# Reading a minibinder interface on a bacterial DUF2789 protein

The binder covers a largely helical surface of a bacterial DUF2789 domain-containing protein, where acidic side chains lie among small hydrophobic patches and loops form the rim. All structures and effects described here come from computation, and none from experiment.

Target sequence: MEPLVHDLPALFAQLGMANDELSLHRFVHDHHLDNETLLPEANFWSAAQASFLRDALWHDSDWCEAIDLLDVMLRQPR

Starting binder, 89 residues: SVDPEKFKDWYRRLAKGDEQALKDGVEYEEFVKSEEAFDLLREVLEELIRNGKVDNARRLVVALLRVYGDLEGYRRARAIWKSVKKRIQ

A model of the two together, with the target as the first chain:
């Protein structure tokens, strides 16, 4: 069933990841994107997760804002 | 005043993932949210999408989320991108 909300916690749930506030912070803390790496191509995704992200971006889905927020968060200086 | 061609080149650098462009953008802090800046954004997005550089166009929109520091500007940039994509495709 398609979720009614497409925020960052909902995106994590869609990717099969824990989506409580602590889990979101841990994920962002533990993973970093360098400037050369597109988000769906990061090495920390499963094949299924990467495929979902690529398809969501390609189809300009309702997930795009949450995906772009995650992209920004993962590139921030530590 | 802001030189439109120089400003569009700054967008193109953001589209390529140039981190120095983010730092250079301090000079455009107020202009980047102007109506003129959104008109110029449309031009660059049309250029990128027409040339098959959809990934670069997405990079530009994502980079602007970092530049604006708020979702209002980002959502407007995204709406422009959707409009351009629909018109060209």
């Amino acid at each position: 069933m398609e979720p009614l909300v497409h925020d960052l916690p909902a995106l994590f749930a869609q990717l099969g990841m824990a989506n409580d506030e602590l889990s979101l912070h841990r994920f962002v803390h533990d993973h970093h994107l360098d400037n050369e790496t597109l988000l769906p191509e990061a090495n920390f995704w499963s094949a299924a997760q990467a495929s979902f992200l690529r398809d969501a971006l390609w189809h300009d889905s309702d997930w795009c804002e949450a995906i772009d927020l995650l992209d920004v968060m993962l590139r921030q200086p530590r | 005043s802001v030189d439109p061609e120089k400003f569009k080149d700054w967008y193109r650098r953001l589209a390529k993932g140039d981190e120095q462009a983010l730092k250079d953008g301090v000079e455009y802090e107020e202009f980047v949210k102007s109506e003129e800046a959104f008109d110029l954004l449309r031009e660059v997005l049309e250029e990128l999408i027409r040339n098959g550089k959809v990934d670069n166009a997405r990079r530009l929109v994502v980079a602007l989320l970092r530049v604006y520091g708020d979702l209002e500007g980002y959502r407007r940039a995204r709406a422009i991108w959707k409009s351009v994509k629909k018109r060209i495709q």

Binder helix 4 lies against target L57, D68, L69, D71 and V72, while helix 5 runs past target D60, C64, E65 and D68. Helix 2 reaches the target loop at N35. Each variant is built on the current lead, the best design so far, and compared with it.

## 1. G73->V

Binder G73, in helix 5, has no lasting contact with the target. With valine, predicted affinity rises, and this variant becomes the current lead.

V73 also stays clear of the target, although binder R66 now lies near the like-charged target R75. The contacts do not explain the gain; replacing a flexible glycine may steady the helix.

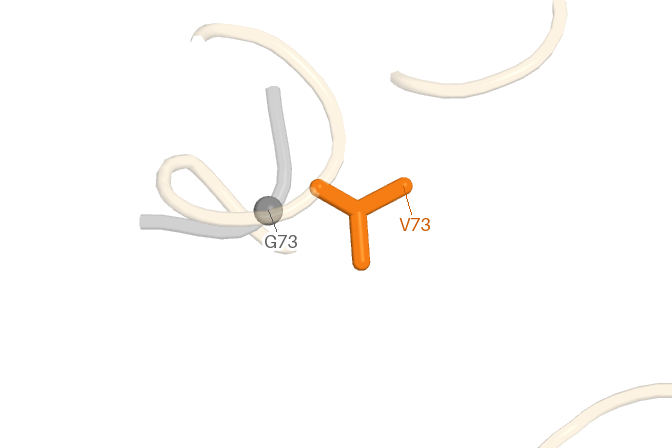
G73->V, with no target residue near enough to draw; close-ups show old side chains in gray, new ones in orange and target residues in blue. In every panel, a dashed line is a polar contact in that particular model; the text goes by what most predictions agree on, which may be fewer bonds.

## 2. L65->V

Binder L65, in helix 4, rests against target L69 and V72. Predicted affinity falls sharply with valine, and leucine stays.

No reliable bound arrangement emerges, so the new contacts are unknown. Valine is shorter and less suited to a helix, and may fail to reach this hydrophobic patch.

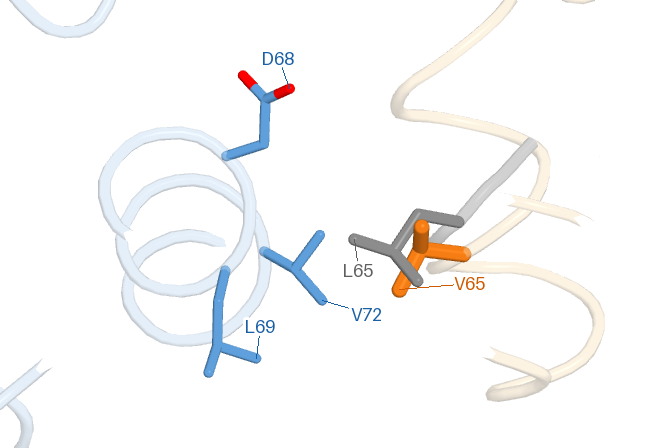
L65->V beside target D68, L69 and V72.

## 3. E19->P and E29->A

In binder helix 2, E19 lies against target N35, while E29 makes no persistent contact. Predicted affinity is essentially unchanged, and neither substitution is kept.

P19 only grazes N35, and A29 remains off the interface. Neither glutamate appears essential, though their effects are not separated here.

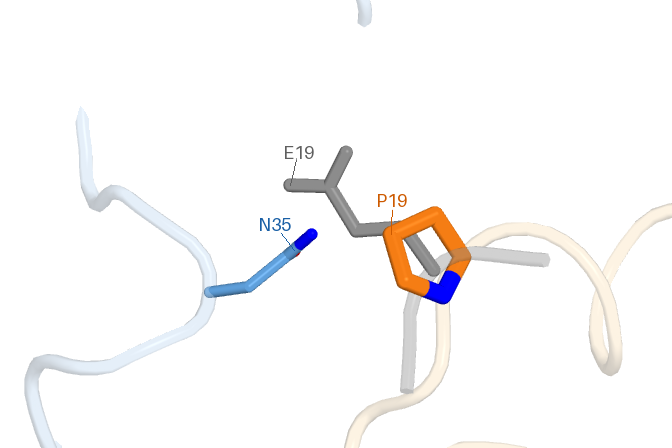
E19->P beside target N35.

## 4. E19->Y

Binder E19, still against target N35, now gives way to an aromatic ring. The substitution is computed to be about neutral, so the current lead stands.

Y19 scarcely meets N35. Tolerance of such different side chains suggests that this peripheral position contributes little.

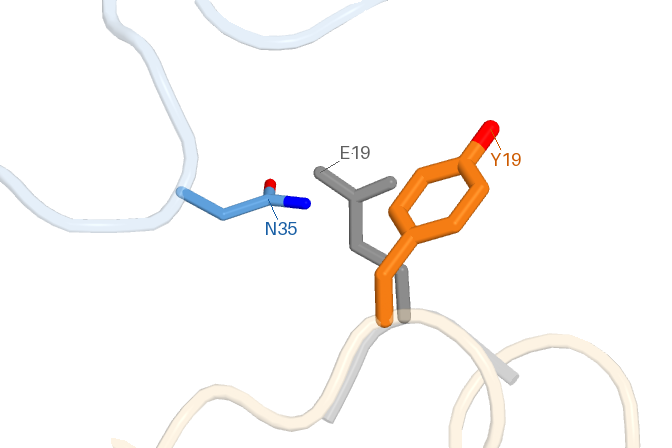
E19->Y beside target N35.

## 5. R66->I

Binder R66, in helix 4, contacts target V72 and R75 and hydrogen-bonds to the latter's backbone, despite their like charges. Isoleucine is predicted to diminish binding greatly and is dropped.

I66 retains only the V72 contact, and binder L65 loses target L69. Arginine's reach and hydrogen bonding probably outweigh the nearby repulsion.

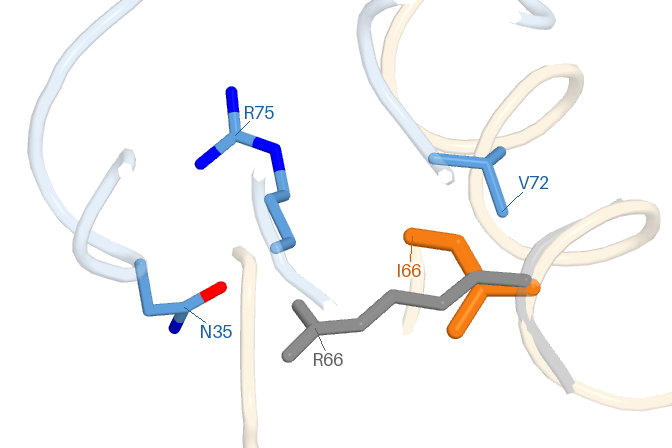
R66->I with target N35, V72 and R75.

## 6. R75->L

The binder's own R75, in helix 5, forms a salt bridge with target E65. With leucine the modelled interface deteriorates, and the current lead is retained.

L75 touches E65 but offers its carboxylate no polar partner, a likely cause of the decline. Packing is also lost between binder L65 and target L69, and between binder Y74 and target E65.

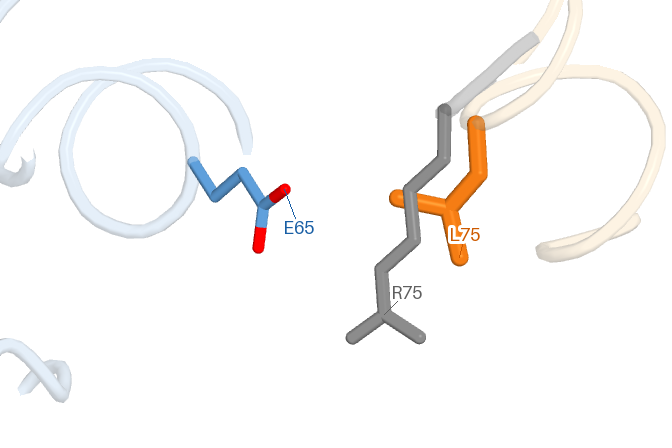
Binder R75->L beside target E65.

## 7. N56->D and R75->H

Binder N56, in helix 4, has no stable target contact, while binder R75 pairs with target E65. Predicted affinity is higher, and both substitutions enter the current lead.

H75 packs against E65 and hydrogen-bonds to it, D56 stays off the interface, and binder L65 loses target L69. Histidine may suit the site by combining packing with polarity, but this variant alone cannot assign the credit.

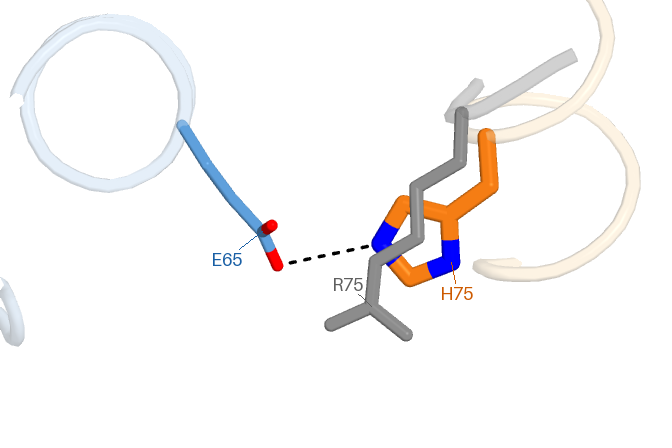
Binder R75->H beside target E65.

## 8. R78->M

Binder R78, in helix 5, makes a salt bridge to target D60 and rests on C64. Methionine is computed to be unfavorable and is not kept.

M78 merely brushes target D68. Binder R58 also loses target L57 and D71, although binder L65 regains L69. A long side chain without the charge seems insufficient among these acids.

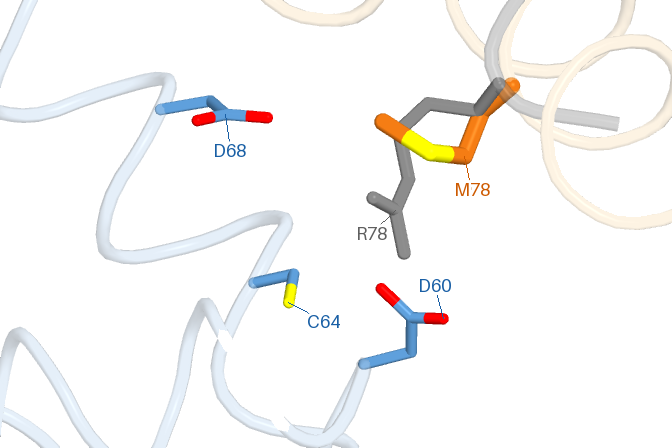
R78->M with target D60, C64 and D68.

## 9. W81->F

Binder W81, in helix 5, donates a hydrogen bond to target D60. Phenylalanine is predicted to boost binding and is carried forward.

F81 hardly contacts D60, but binder K85 now packs against that residue and hydrogen-bonds to the backbone of target L57. The smaller ring may let the lysine approach, so the benefit could be indirect.

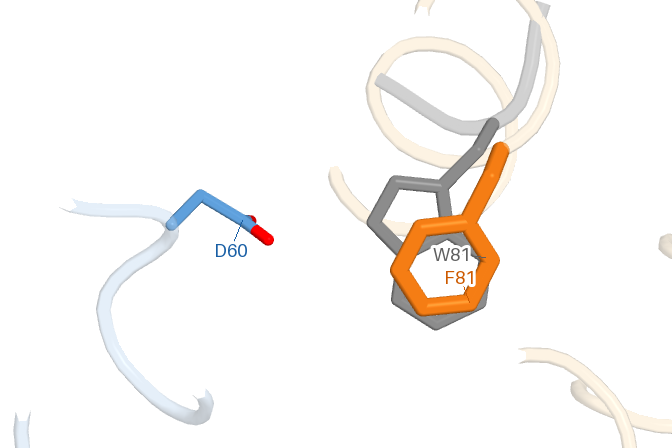
W81->F beside target D60.

## 10. R66->D and K85->S

In the current lead, binder R66 hydrogen-bonds to target N35 and contacts V72 and R75. Binder K85, in helix 5, forms a salt bridge with target D60 and bonds to the backbones of L57 and W58. Predicted affinity is far lower, and the pair is discarded.

D66 keeps only V72 and S85 disengages, while binder L65 gains target D68. Losing both sets of polar contacts plausibly hurts, as may the more negative charge facing an acidic target. Each substitution's share is unknown.

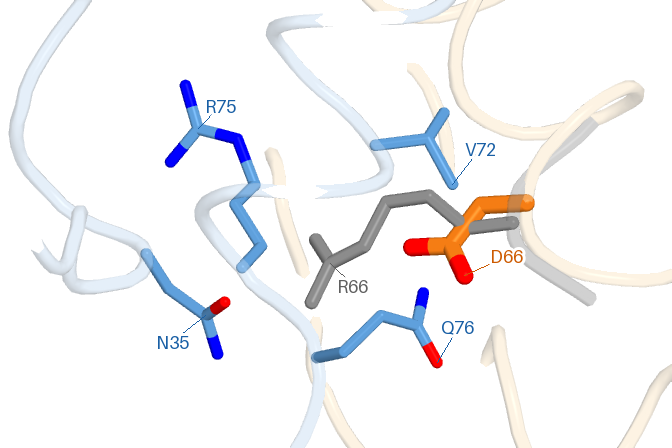
R66->D with target N35, V72, R75 and Q76.

## 11. G17->H

Binder G17, in a loop, hydrogen-bonds through its backbone to target N35. Predicted affinity holds about level, and glycine remains.

H17 preserves that bond and adds packing on N35. Binder R59 gains target N35 and L38 but approaches the positive target R75, while binder R58 and R78 lose their salt bridges. Gains and losses may cancel.

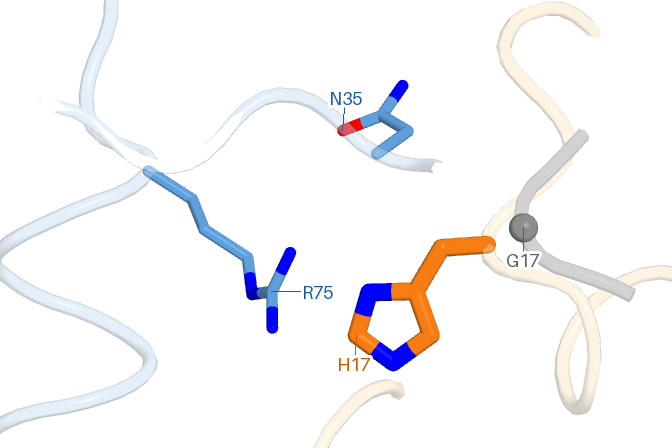
G17->H with target N35 and R75.

## 12. D55->Y and V62->K

In binder helix 4, D55 touches target L38, and V62 sits against target D68 and D71. The modelled interface deteriorates severely, leaving the current lead in place.

Y55 and K62 keep those partners, and K62 forms a salt bridge to D71 near the like-charged target R75. Binder R58, however, trades L57, D68 and D71 for target D60. The lysine may displace a more useful arginine, though the tyrosine could also be responsible.

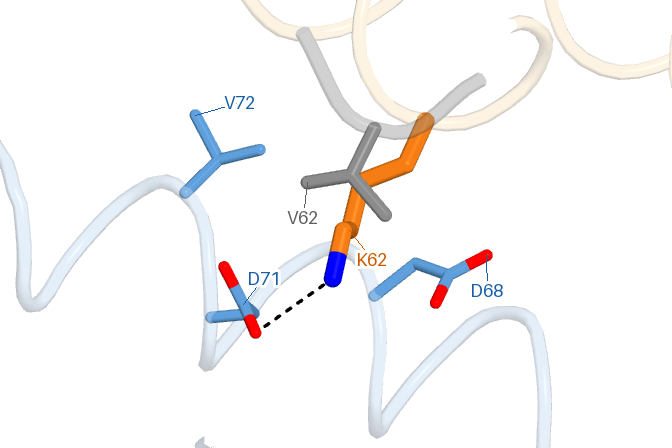
V62->K with target D68, D71 and V72.

## 13. R58->Q and V62->M

Binder R58, in helix 4, lies on target L57 and forms salt bridges with D68 and D71, the same acids that binder V62 touches. Predicted affinity falls steeply, and neither substitution is retained.

Q58 has only a hydrogen bond to D68. M62 contacts both acids, and binder L65 gains D68. The lost salt bridges are a likely cause, but methionine's bulk may contribute.

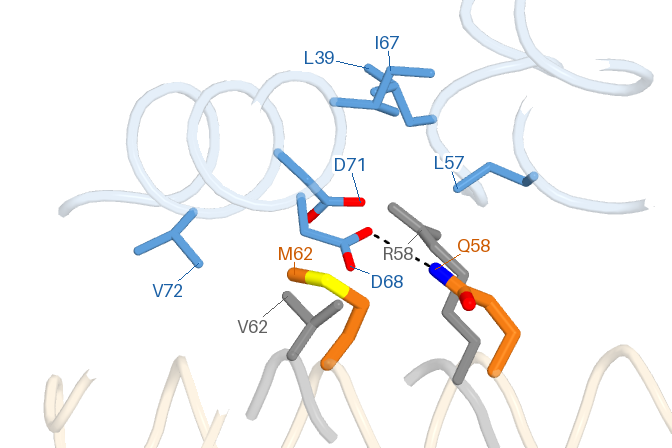
R58->Q and V62->M with target L39, L57, I67, D68, D71 and V72.

## 14. V62->H

Here binder V62, against target D68 and D71, changes alone. Histidine is computed to be strongly unfavorable, so valine stays.

The bound arrangement is too uncertain to read contacts from. All three variants with a larger residue here fare badly, suggesting limited room, although only this one isolates the position.

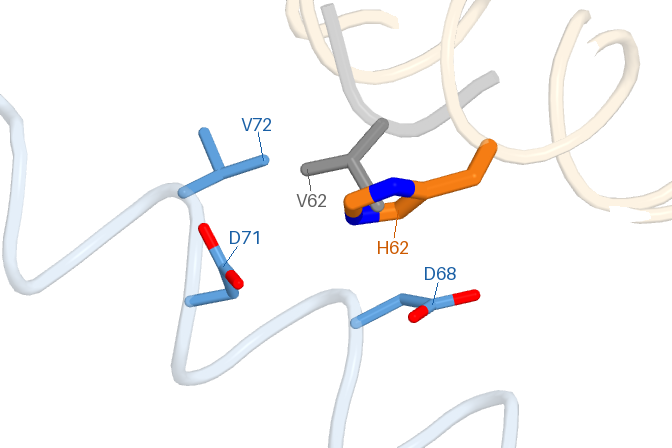
V62->H with target D68, D71 and V72.

## 15. E19->Q and Y74->Q

Binder E19 now only skims target N35. Binder Y74, in helix 5, lies across target E65 and D68 and hydrogen-bonds to D68. Predicted affinity is much lower, and the variant is set aside.

Q19 hydrogen-bonds to N35, while Q74 touches E65 and bonds to its backbone but loses D68. Given the earlier tolerance at position 19, removing the tyrosine is the likelier cause.

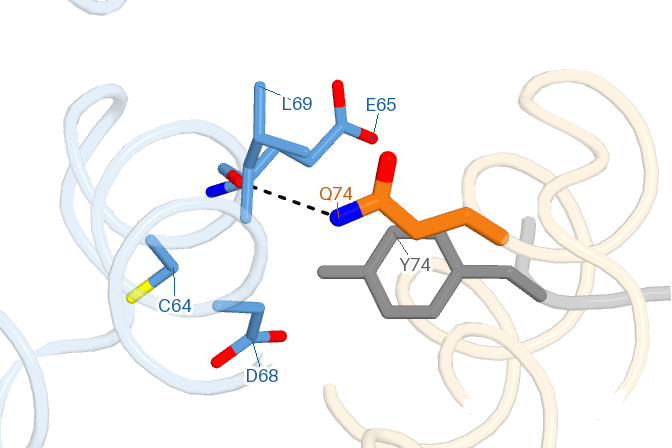
Y74->Q with target C64, E65, D68 and L69.

## 16. E19->P and H75->R

Binder E19 grazes target N35, and binder H75 packs against and hydrogen-bonds to target E65. Predicted affinity barely moves, and the current lead stands.

P19 remains marginal, and the restored arginine again forms a salt bridge with E65. Either polar partner seems adequate, which cautions against crediting histidine alone for variant 7.

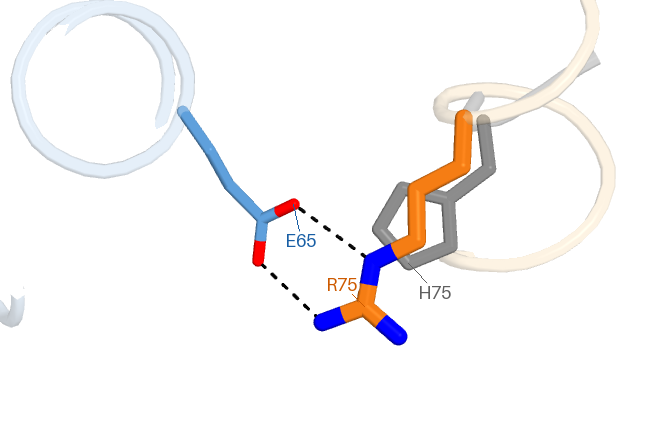
Binder H75->R beside target E65.

## 17. D55->F

Binder D55 rests against L38 in a target loop. Phenylalanine is predicted to diminish binding severely and is not adopted.

F55 still meets L38, but binder R58 loses its bridge to target D71, and binder R78 and K82 lose packing on target C64 and D60, respectively. A bulky ring may shift the binder's seating, which would also fit variant 12.

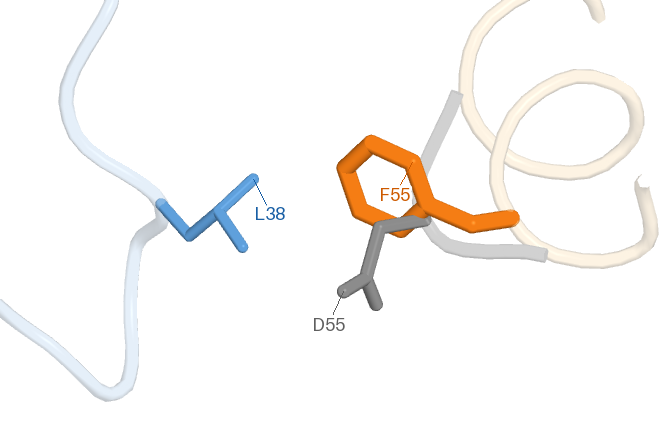
D55->F beside target L38.

## What the target wants from a binder

The best design is variant 9, which carries N56->D, G73->V, R75->H and W81->F. Its predicted affinity is far higher than that of the start, and its interface is modelled with confidence.

Final sequence: SVDPEKFKDWYRRLAKGDEQALKDGVEYEEFVKSEEAFDLLREVLEELIRNGKVDDARRLVVALLRVYGDLEVYHRARAIFKSVKKRIQ

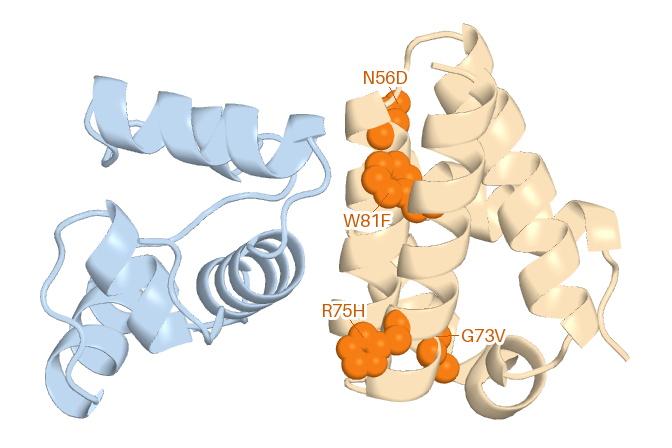
The final complex, with the target pale blue, the binder pale orange and side chains that differ from the start as orange spheres.

The predictions favor long, positive binder side chains facing the target's acids: R58 at D68 and D71, and R78 and K85 at D60. On helix 4 they also favor a compact V62, a leucine at 65 reaching target V72, and R66 spanning target N35, V72 and R75. On helix 5 they favor Y74 against target E65 and D68, histidine or arginine at 75 for target E65, phenylalanine over tryptophan at 81, and valine over glycine at the noncontacting position 73.

Binder positions 17 and 19 tolerate the substitutions tried without predicted gain. The predictions argue against aromatic bulk at 55, larger residues at 62, a shorter one at 65, and removing the side chains that supply the central salt bridges and hydrogen bonds.